Engineer: The target is an SRPBCC family protein from Actinomycetes: MQTTLQKTGPAPADLVWERYMNPLLWTSWSPQIRGVDASDDRLRDGTTGTVHGPLAVEVTFEVLVVDEPARTWLWRAWVGPESLGLTLEHGVQDAVRGSGQRGTRTWLTVSGLAPLVLGYSPVAYLALGRLVS

The starting nanobody, numbered sequentially like the target, is: QVKLQQSGGGLVQPGGSLRLSCAASESISGDYVNGWYRQAPGNQRELVATITNFGRTNYADSVKGRFTISRDNAKNTVYLQMNNLEPGDTAVYYCNLEIFGIYGPPKDYWGQGTQVTVSS

Structure prediction before any mutation:
């Protein structure tokens, strides 16, 4: 199953991209994240790590591709066997708002088993709103 | 259709304070930016302050430390507390509400404006 979520908000695109690329900032926009251990300070191809969630849940991840000029990145996240994980691709684009101010549109394409995609999508949608806020 | 009801403007001496209010006619579902713009005669409309549904604020440099934006979600009302007013703050102040939908461009709503005059 694959679905694409998107959000637009007032945050500048450079800031939104930094919120994606710096794991220390993930707690600032994903309230379910308690902390992140990552192999790199800034995400790059091959970055691995662990996201610490509520109730001691640990999500393992691997970053597959970071495209800095395009402001897109692709990663996988799983609990237990990697074969049962999610594949996630994100992008960041400048947006012009109705007020005439600058803002950001972000998108997320989630791929995986239908129950996982459907269960994750509402949480992801809220987090994207905080990300571009 | 959301309607914005503004109140609280007027005439004030330099160094004085005013509080602007802007009430939305209904609760806002979804992500939004609520805030204030101002326009003096002969100038373009400029951003003064904004607040998001997540509580993040933004201020124009010219008002930082003097103005405070806040929102009462139960009353669907945004406030602008303006302290240490200067003659350069004289303008028509407009309430703005921008609602971000799933599809299409954001929807904009504007109040009718209120005059703030800071006279020597």
């Amino acid at each position: 199953m694959q679905t694409t979520l998107q959000k637009t908000g007032p945050a500048p695109a450079d800031l939104v991209w930094e919120r994606y690329m710096n794991p220390l900032l993930w707690t600032s926009w994903s309230p379910q994240i308690r902390g992140v251990d990552a192999s790199d300070d800034r995400l790059r191809d091959g970055t691995t790590g662990t996201v610490h969630g509520p109730l001691a849940v640990e999500v393992t991840f691997e970053v597959l591709v970071v495209d800095e000029p395009a402001r897109t990145w692709l990663w996988r996240a799983w609990v237990g066997p990697e074969s049962l994980g999610l594949t996630l691709e994100h992008g960041v684009q400048d947006a012009v708002r109705g007020s005439g101010q600058r803002g950001t549109r972000t998108w997320l394409t989630v791929s995986g088993l239908a129950p996982l995609v459907l269960g994750y999508s509402p949480v992801a949608y809220l987090a994207l709103g905080r990300l571009v806020s | 259709q959301v309607k914005l009801q503004q109140s609280g403007g007027g005439l004030v001496q330099p160094g004085g304070s005013l509080r602007l209010s802007c009430a939305a006619s209904e609760s806002i579902s979804g992500d939004y930016v609520n805030g204030w713009y101002r326009q003096a005669p002969g100038n373009q409309r400029e951003l003064v302050a904004t607040i998001t549904n997540f509580g993040r604020t933004n201020y124009a440099d010219s008002v930082k430390g003097r103005f405070t934006i806040s929102r009462d979600n139960a009353k669907n009302t945004v406030y602008l507390q303006m302290n240490n007013l200067e003659p350069g703050d004289t303008a028509v102040y407009y309430c703005n509400l921008e609602i971000f939908g799933i599809y299409g461009p954001p929807k904009d709503y504007w109040g009718q404006g209120t005059q703030v005059t800071v006279s020597s």

Analyst: All structures and mutation effects here are inferred from computer predictions, not measured.

Engineer: The first round is Y103D, in the binder's CDR3. Is predicted binding tightened or loosened?

Analyst: Seemingly neither. Neither tyrosine nor aspartate makes a lasting target contact, which may explain the tolerance. The starting design remains the current lead.

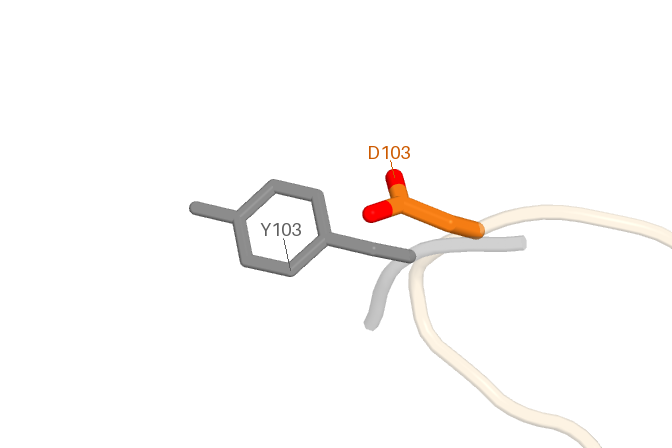
Y103D, with no target residue near enough to draw; close-ups show old side chains gray, new ones orange and target residues blue. Only one of the repeated predictions is pictured each time, with dashes for its possible hydrogen bonds; a bond that most other predictions lack is treated as absent in the text.

Engineer: Next come R56T in CDR2 and D108T in CDR3. Is predicted binding stronger or weaker?

Analyst: Much weaker, with no reliable binding arrangement. The binder's R56 hydrogen-bonds to the backbone of target S28 and S133, despite the like-charged target R19 nearby. Binder D108 rests against target G98 and hydrogen-bonds to the S99 backbone. Threonine may fail to replace either residue, but their effects can't be separated.

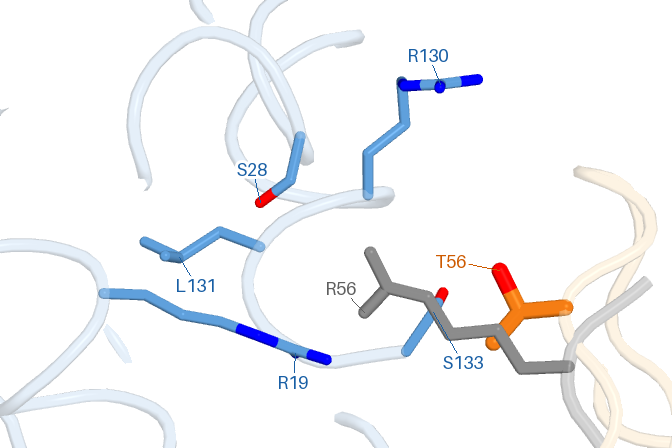
R56T with target R19, S28, R130 and S133.

Engineer: Would you expect V33F in CDR1, with F100Y and G101D in CDR3, to bind less well than the current lead?

Analyst: Yes, far weaker binding is expected, and the model finds no convincing placement. Binder V33 and F100 both lie against target P10, with F100 also covering T8 and G9; binder G101 has no stable partner. Extra bulk might crowd this patch, though no single mutation can be blamed.

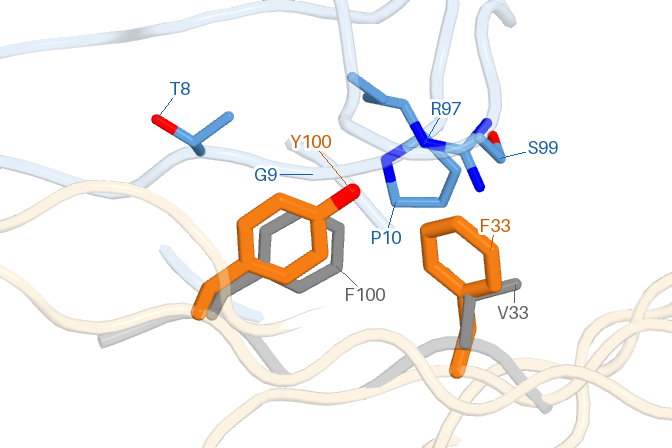
F100Y and V33F, overlaid on the earlier pose, with target T8, G9, P10 and R97.

Engineer: Do G30N in CDR1 and P105E in CDR3 raise predicted binding?

Analyst: They do, and this becomes the current lead. Neither position holds the target before or after. However, the backbone of binder Y103 gains a hydrogen bond to target Q6, and binder P106 settles against target R97. Removing a rigid proline may let CDR3 adjust, but G30N could also contribute.

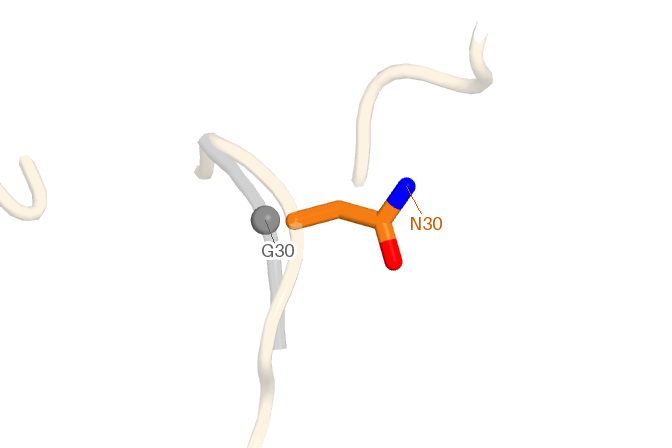
G30N, with no target residue within drawing range.

Engineer: With R56N and CDR3's E98S, is predicted binding tightened or loosened?

Analyst: Greatly loosened, by the look of it, leaving no trustworthy pose. Binder E98 forms a salt bridge with target R97 and a hydrogen bond to the G98 backbone. Serine lacks its charge and reach, while asparagine may be too short for binder R56's contacts with target S28 and S133. Either could matter.

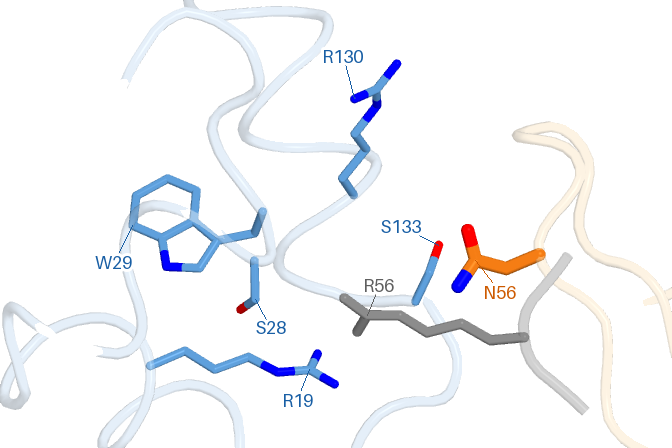
R56N with target R19, S28, R130 and S133.

Engineer: Is the prediction for G101D alone stronger or weaker binding?

Analyst: Stronger, so it joins the current lead. Where glycine had no partner, aspartate only grazes target Y125. The gain looks indirect: binder E105 now forms a salt bridge with target R105, binder Y103 switches its backbone hydrogen bond from target Q6 to R105, and binder E98 reaches the target's S99 backbone. Replacing flexible glycine may favor this loop shape.

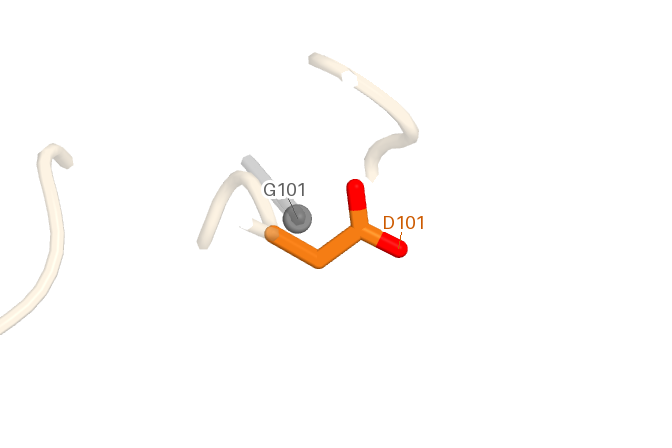
G101D, with no target residue close enough to show.

Engineer: Would you now expect Y103D to bind less well than the current lead?

Analyst: Yes, weaker binding is expected, so tyrosine stays. Position 103 loses its backbone hydrogen bond to target R105, and binder E98 loses its bond to target S99. A substitution tolerated earlier seems to disturb the rearranged loop.

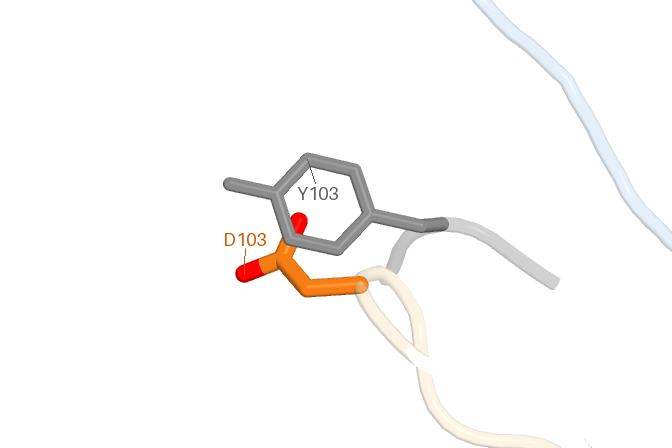
Y103D, with no target residue in drawing range.

Engineer: Does combining N30D with CDR3's I102L and G104D raise predicted binding?

Analyst: It doesn't; it lowers it sharply. Binder position 30 stays unengaged, while 102 trades a backbone hydrogen bond to target Y125 for side-chain contact. G104 had a backbone bond to target T8; aspartate touches Q6, K7 and T8 and forms a salt bridge with target R105. But binder F54 loses target L126, E98 loses target S99, and Y103 loses target R105. Attractive local contacts may come at the expense of the wider fit.

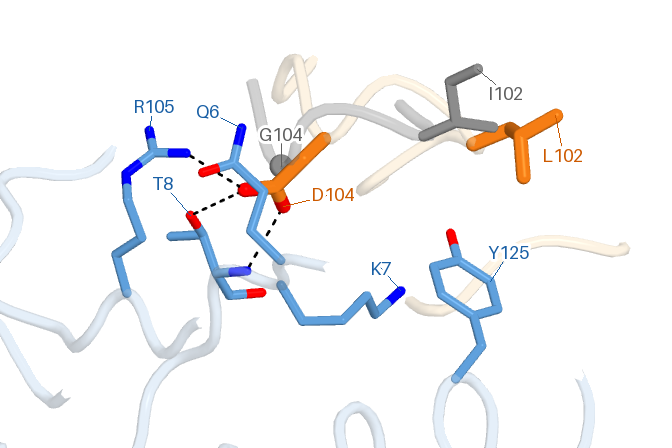
G104D and I102L with target Q6, K7, T8, R105 and Y125.

Engineer: With D31V in CDR1, is predicted binding tightened or loosened?

Analyst: Severely loosened, it appears, and the binder's placement becomes uncertain. Its D31 forms a salt bridge with target K7, which nonpolar valine cannot do. As the only mutation, it suggests that this charge pair is an anchor.

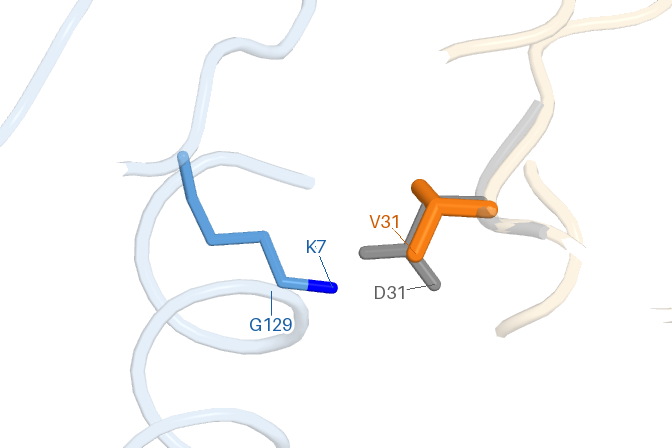
D31V, overlaid on the earlier pose, with target K7 and G129.

Engineer: And G104R: stronger or weaker in the prediction?

Analyst: Far weaker. Glycine's backbone hydrogen bond to target T8 disappears, and arginine finds no lasting partner. Binder Y103 and E105 both release target R105. Charge repulsion is possible, but the variant with aspartate also fared badly, so glycine's small size or backbone freedom is the likelier requirement.

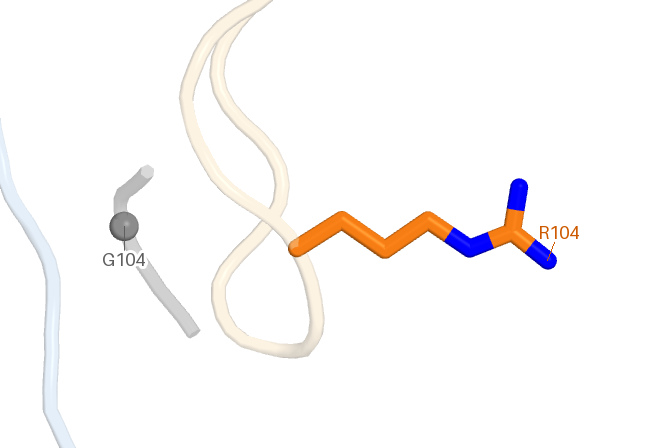
G104R, with the old binder overlaid on the new pose and no target residue near enough to draw.

Engineer: Would you expect F54T in CDR2, with E98M and G104S, to bind less well than the current lead?

Analyst: Yes, much weaker binding is expected, in a different pose. Binder F54 had lain across target L126, G129, R130 and S133, a largely helical surface suited to a broad ring. Binder E98 had paired with target R97, and G104 with T8. None of the replacements keeps a stable contact, and the blame can't be divided.

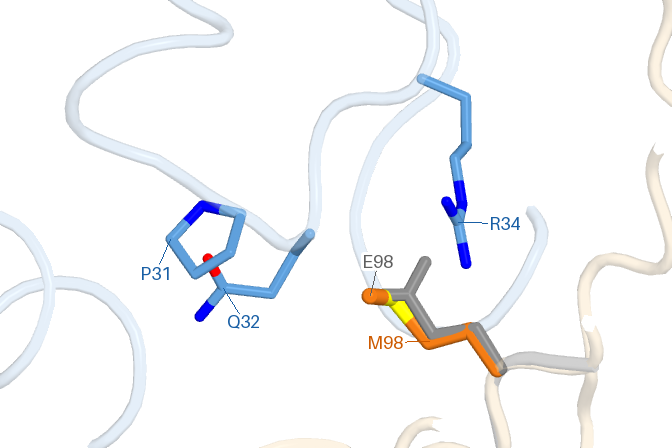
E98M, with the old binder overlaid on the new pose, near target P31, Q32 and R34.

Engineer: Do D31E, V33Q and Y103S together raise predicted binding?

Analyst: They don't; they lower it greatly, and no dependable complex emerges. Glutamate keeps the charge that pairs with target K7 but is longer. Glutamine puts a polar group where valine met target P10, and serine might shift the backbone that bonds to target R105. Any of these could be responsible.

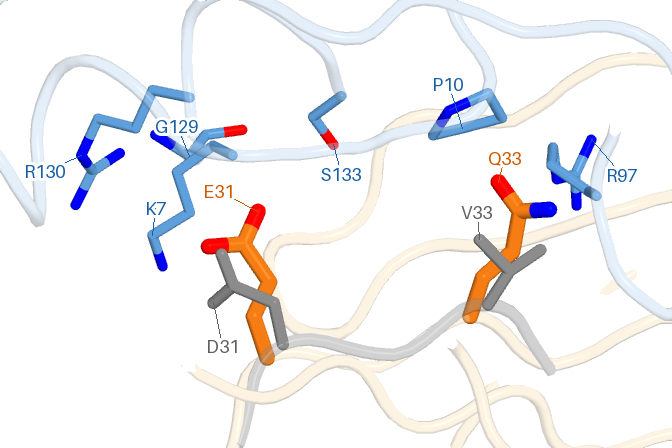
D31E and V33Q, overlaid on the earlier pose, with target K7, P10 and R97.

Engineer: With F100Y and Y103D, is predicted binding tightened or loosened?

Analyst: Seemingly neither, so the current lead stands. Tyrosine keeps phenylalanine's contact with target T8 and G9 and adds a hydrogen bond to R97, though binder P106 leaves that arginine. This time D103 retains the backbone bond to target R105. With F100Y tolerated here and G101D helpful alone, V33F becomes the main suspect in their earlier combination.

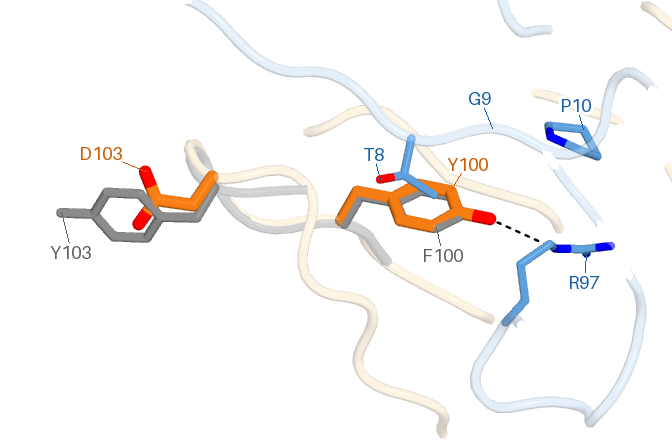
F100Y and Y103D with target T8, G9, P10 and R97.

Engineer: Do R56K, I102Q and Y103D give stronger or weaker predicted binding?

Analyst: Stronger, and all three enter the current lead. Lysine still rests on target S133 near R19, but lacks arginine's bond to S28. Binder positions 102 and 103 keep their backbone bonds to target Y125 and R105, while binder E98 loses its bond to target S99. These contacts don't explain the gain, and no one mutation earns the credit.

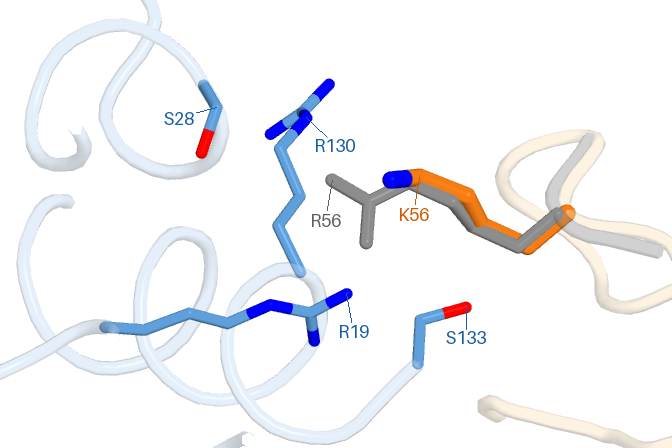
R56K with target R19, S28, R130 and S133.

Engineer: Would you expect E105P to bind less well than the current lead?

Analyst: Yes, far weaker binding is expected. Restoring proline removes the salt bridge to target R105, and binder D103 loses its backbone bond there too. Binder Q102 swaps its backbone bond to target Y125 for side-chain contacts with Y125 and Q6. Glutamate probably supplies both a complementary charge and a less constrained backbone.

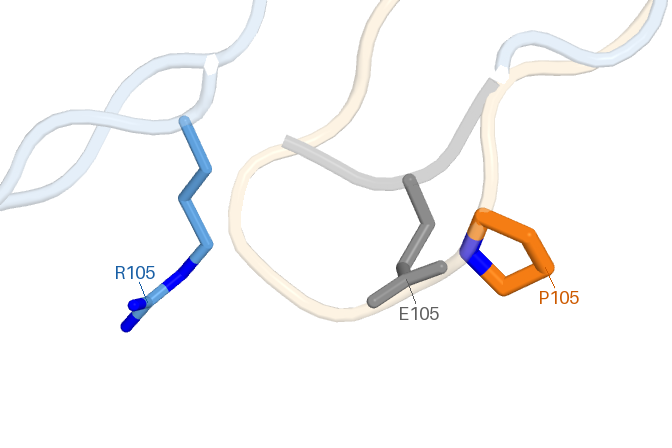
Binder E105P with target R105.

Engineer: Does F100M raise predicted binding?

Analyst: It doesn't; it lowers it markedly. Methionine touches target T8 but loses G9, despite new contacts from binder E98 and W110 to target S99. Since tyrosine was tolerated, a flat aromatic ring probably covers this exposed stretch of strand better than a flexible chain.

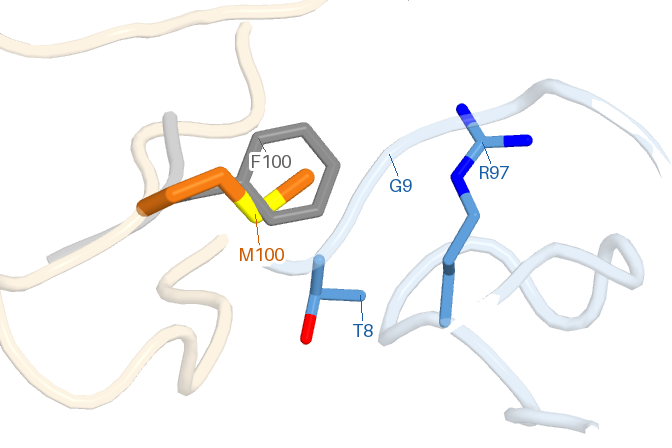
F100M with target T8, G9 and R97.

Engineer: With V33P, is predicted binding tightened or loosened?

Analyst: Drastically loosened, by the look of it, with no credible pose. Valine sits against target P10. Proline is similarly small and nonpolar, but restricts the backbone and lacks an amide hydrogen. With the phenylalanine and glutamine variants also faring poorly, this site may need valine's particular shape.

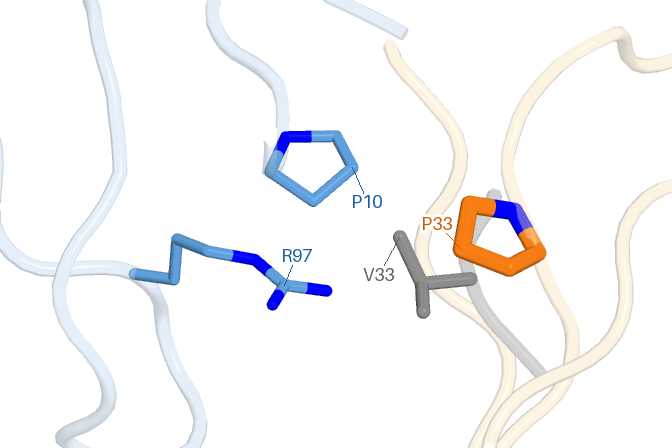
V33P with target P10 and R97.

Engineer: Which design is best overall?

Analyst: The one carrying G30N, R56K, G101D, I102Q, Y103D and P105E. It has a confidently modelled interface and is predicted to bind far better than the start: QVKLQQSGGGLVQPGGSLRLSCAASESISNDYVNGWYRQAPGNQRELVATITNFGKTNYADSVKGRFTISRDNAKNTVYLQMNNLEPGDTAVYYCNLEIFDQDGEPKDYWGQGTQVTVSS

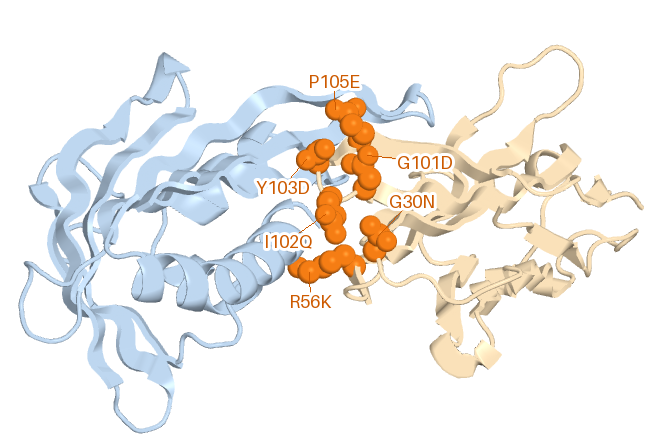
The final complex, with the target pale blue, the binder pale orange and side chains changed from the start as orange spheres.

Engineer: What does this target want from a binder?

Analyst: The predictions favor acidic side chains facing its basic strand residues: binder D31 at target K7, E98 at target R97, and E105 at target R105. They also favor compact V33 against target P10, an aromatic ring at binder 100 over target T8 and G9, and F54 against the target's helix around G129. Binder Y37 and D108 hold target S99, and T52 and K56 meet target S133. Support for positions 54, 56, 98 and 108 comes only from contacts and combined mutations, while 37 and 52 were never varied.

CDR3's shape appears equally important. The predictions favor aspartate over glycine at binder 101, glycine at 104, and preserved backbone bonds from 102, 103 and 104 to target Y125, R105 and T8. They argue against uncharged replacements for the salt bridges, proline at 33 or 105, methionine at 100, and side chains at 104, even ones that add contacts.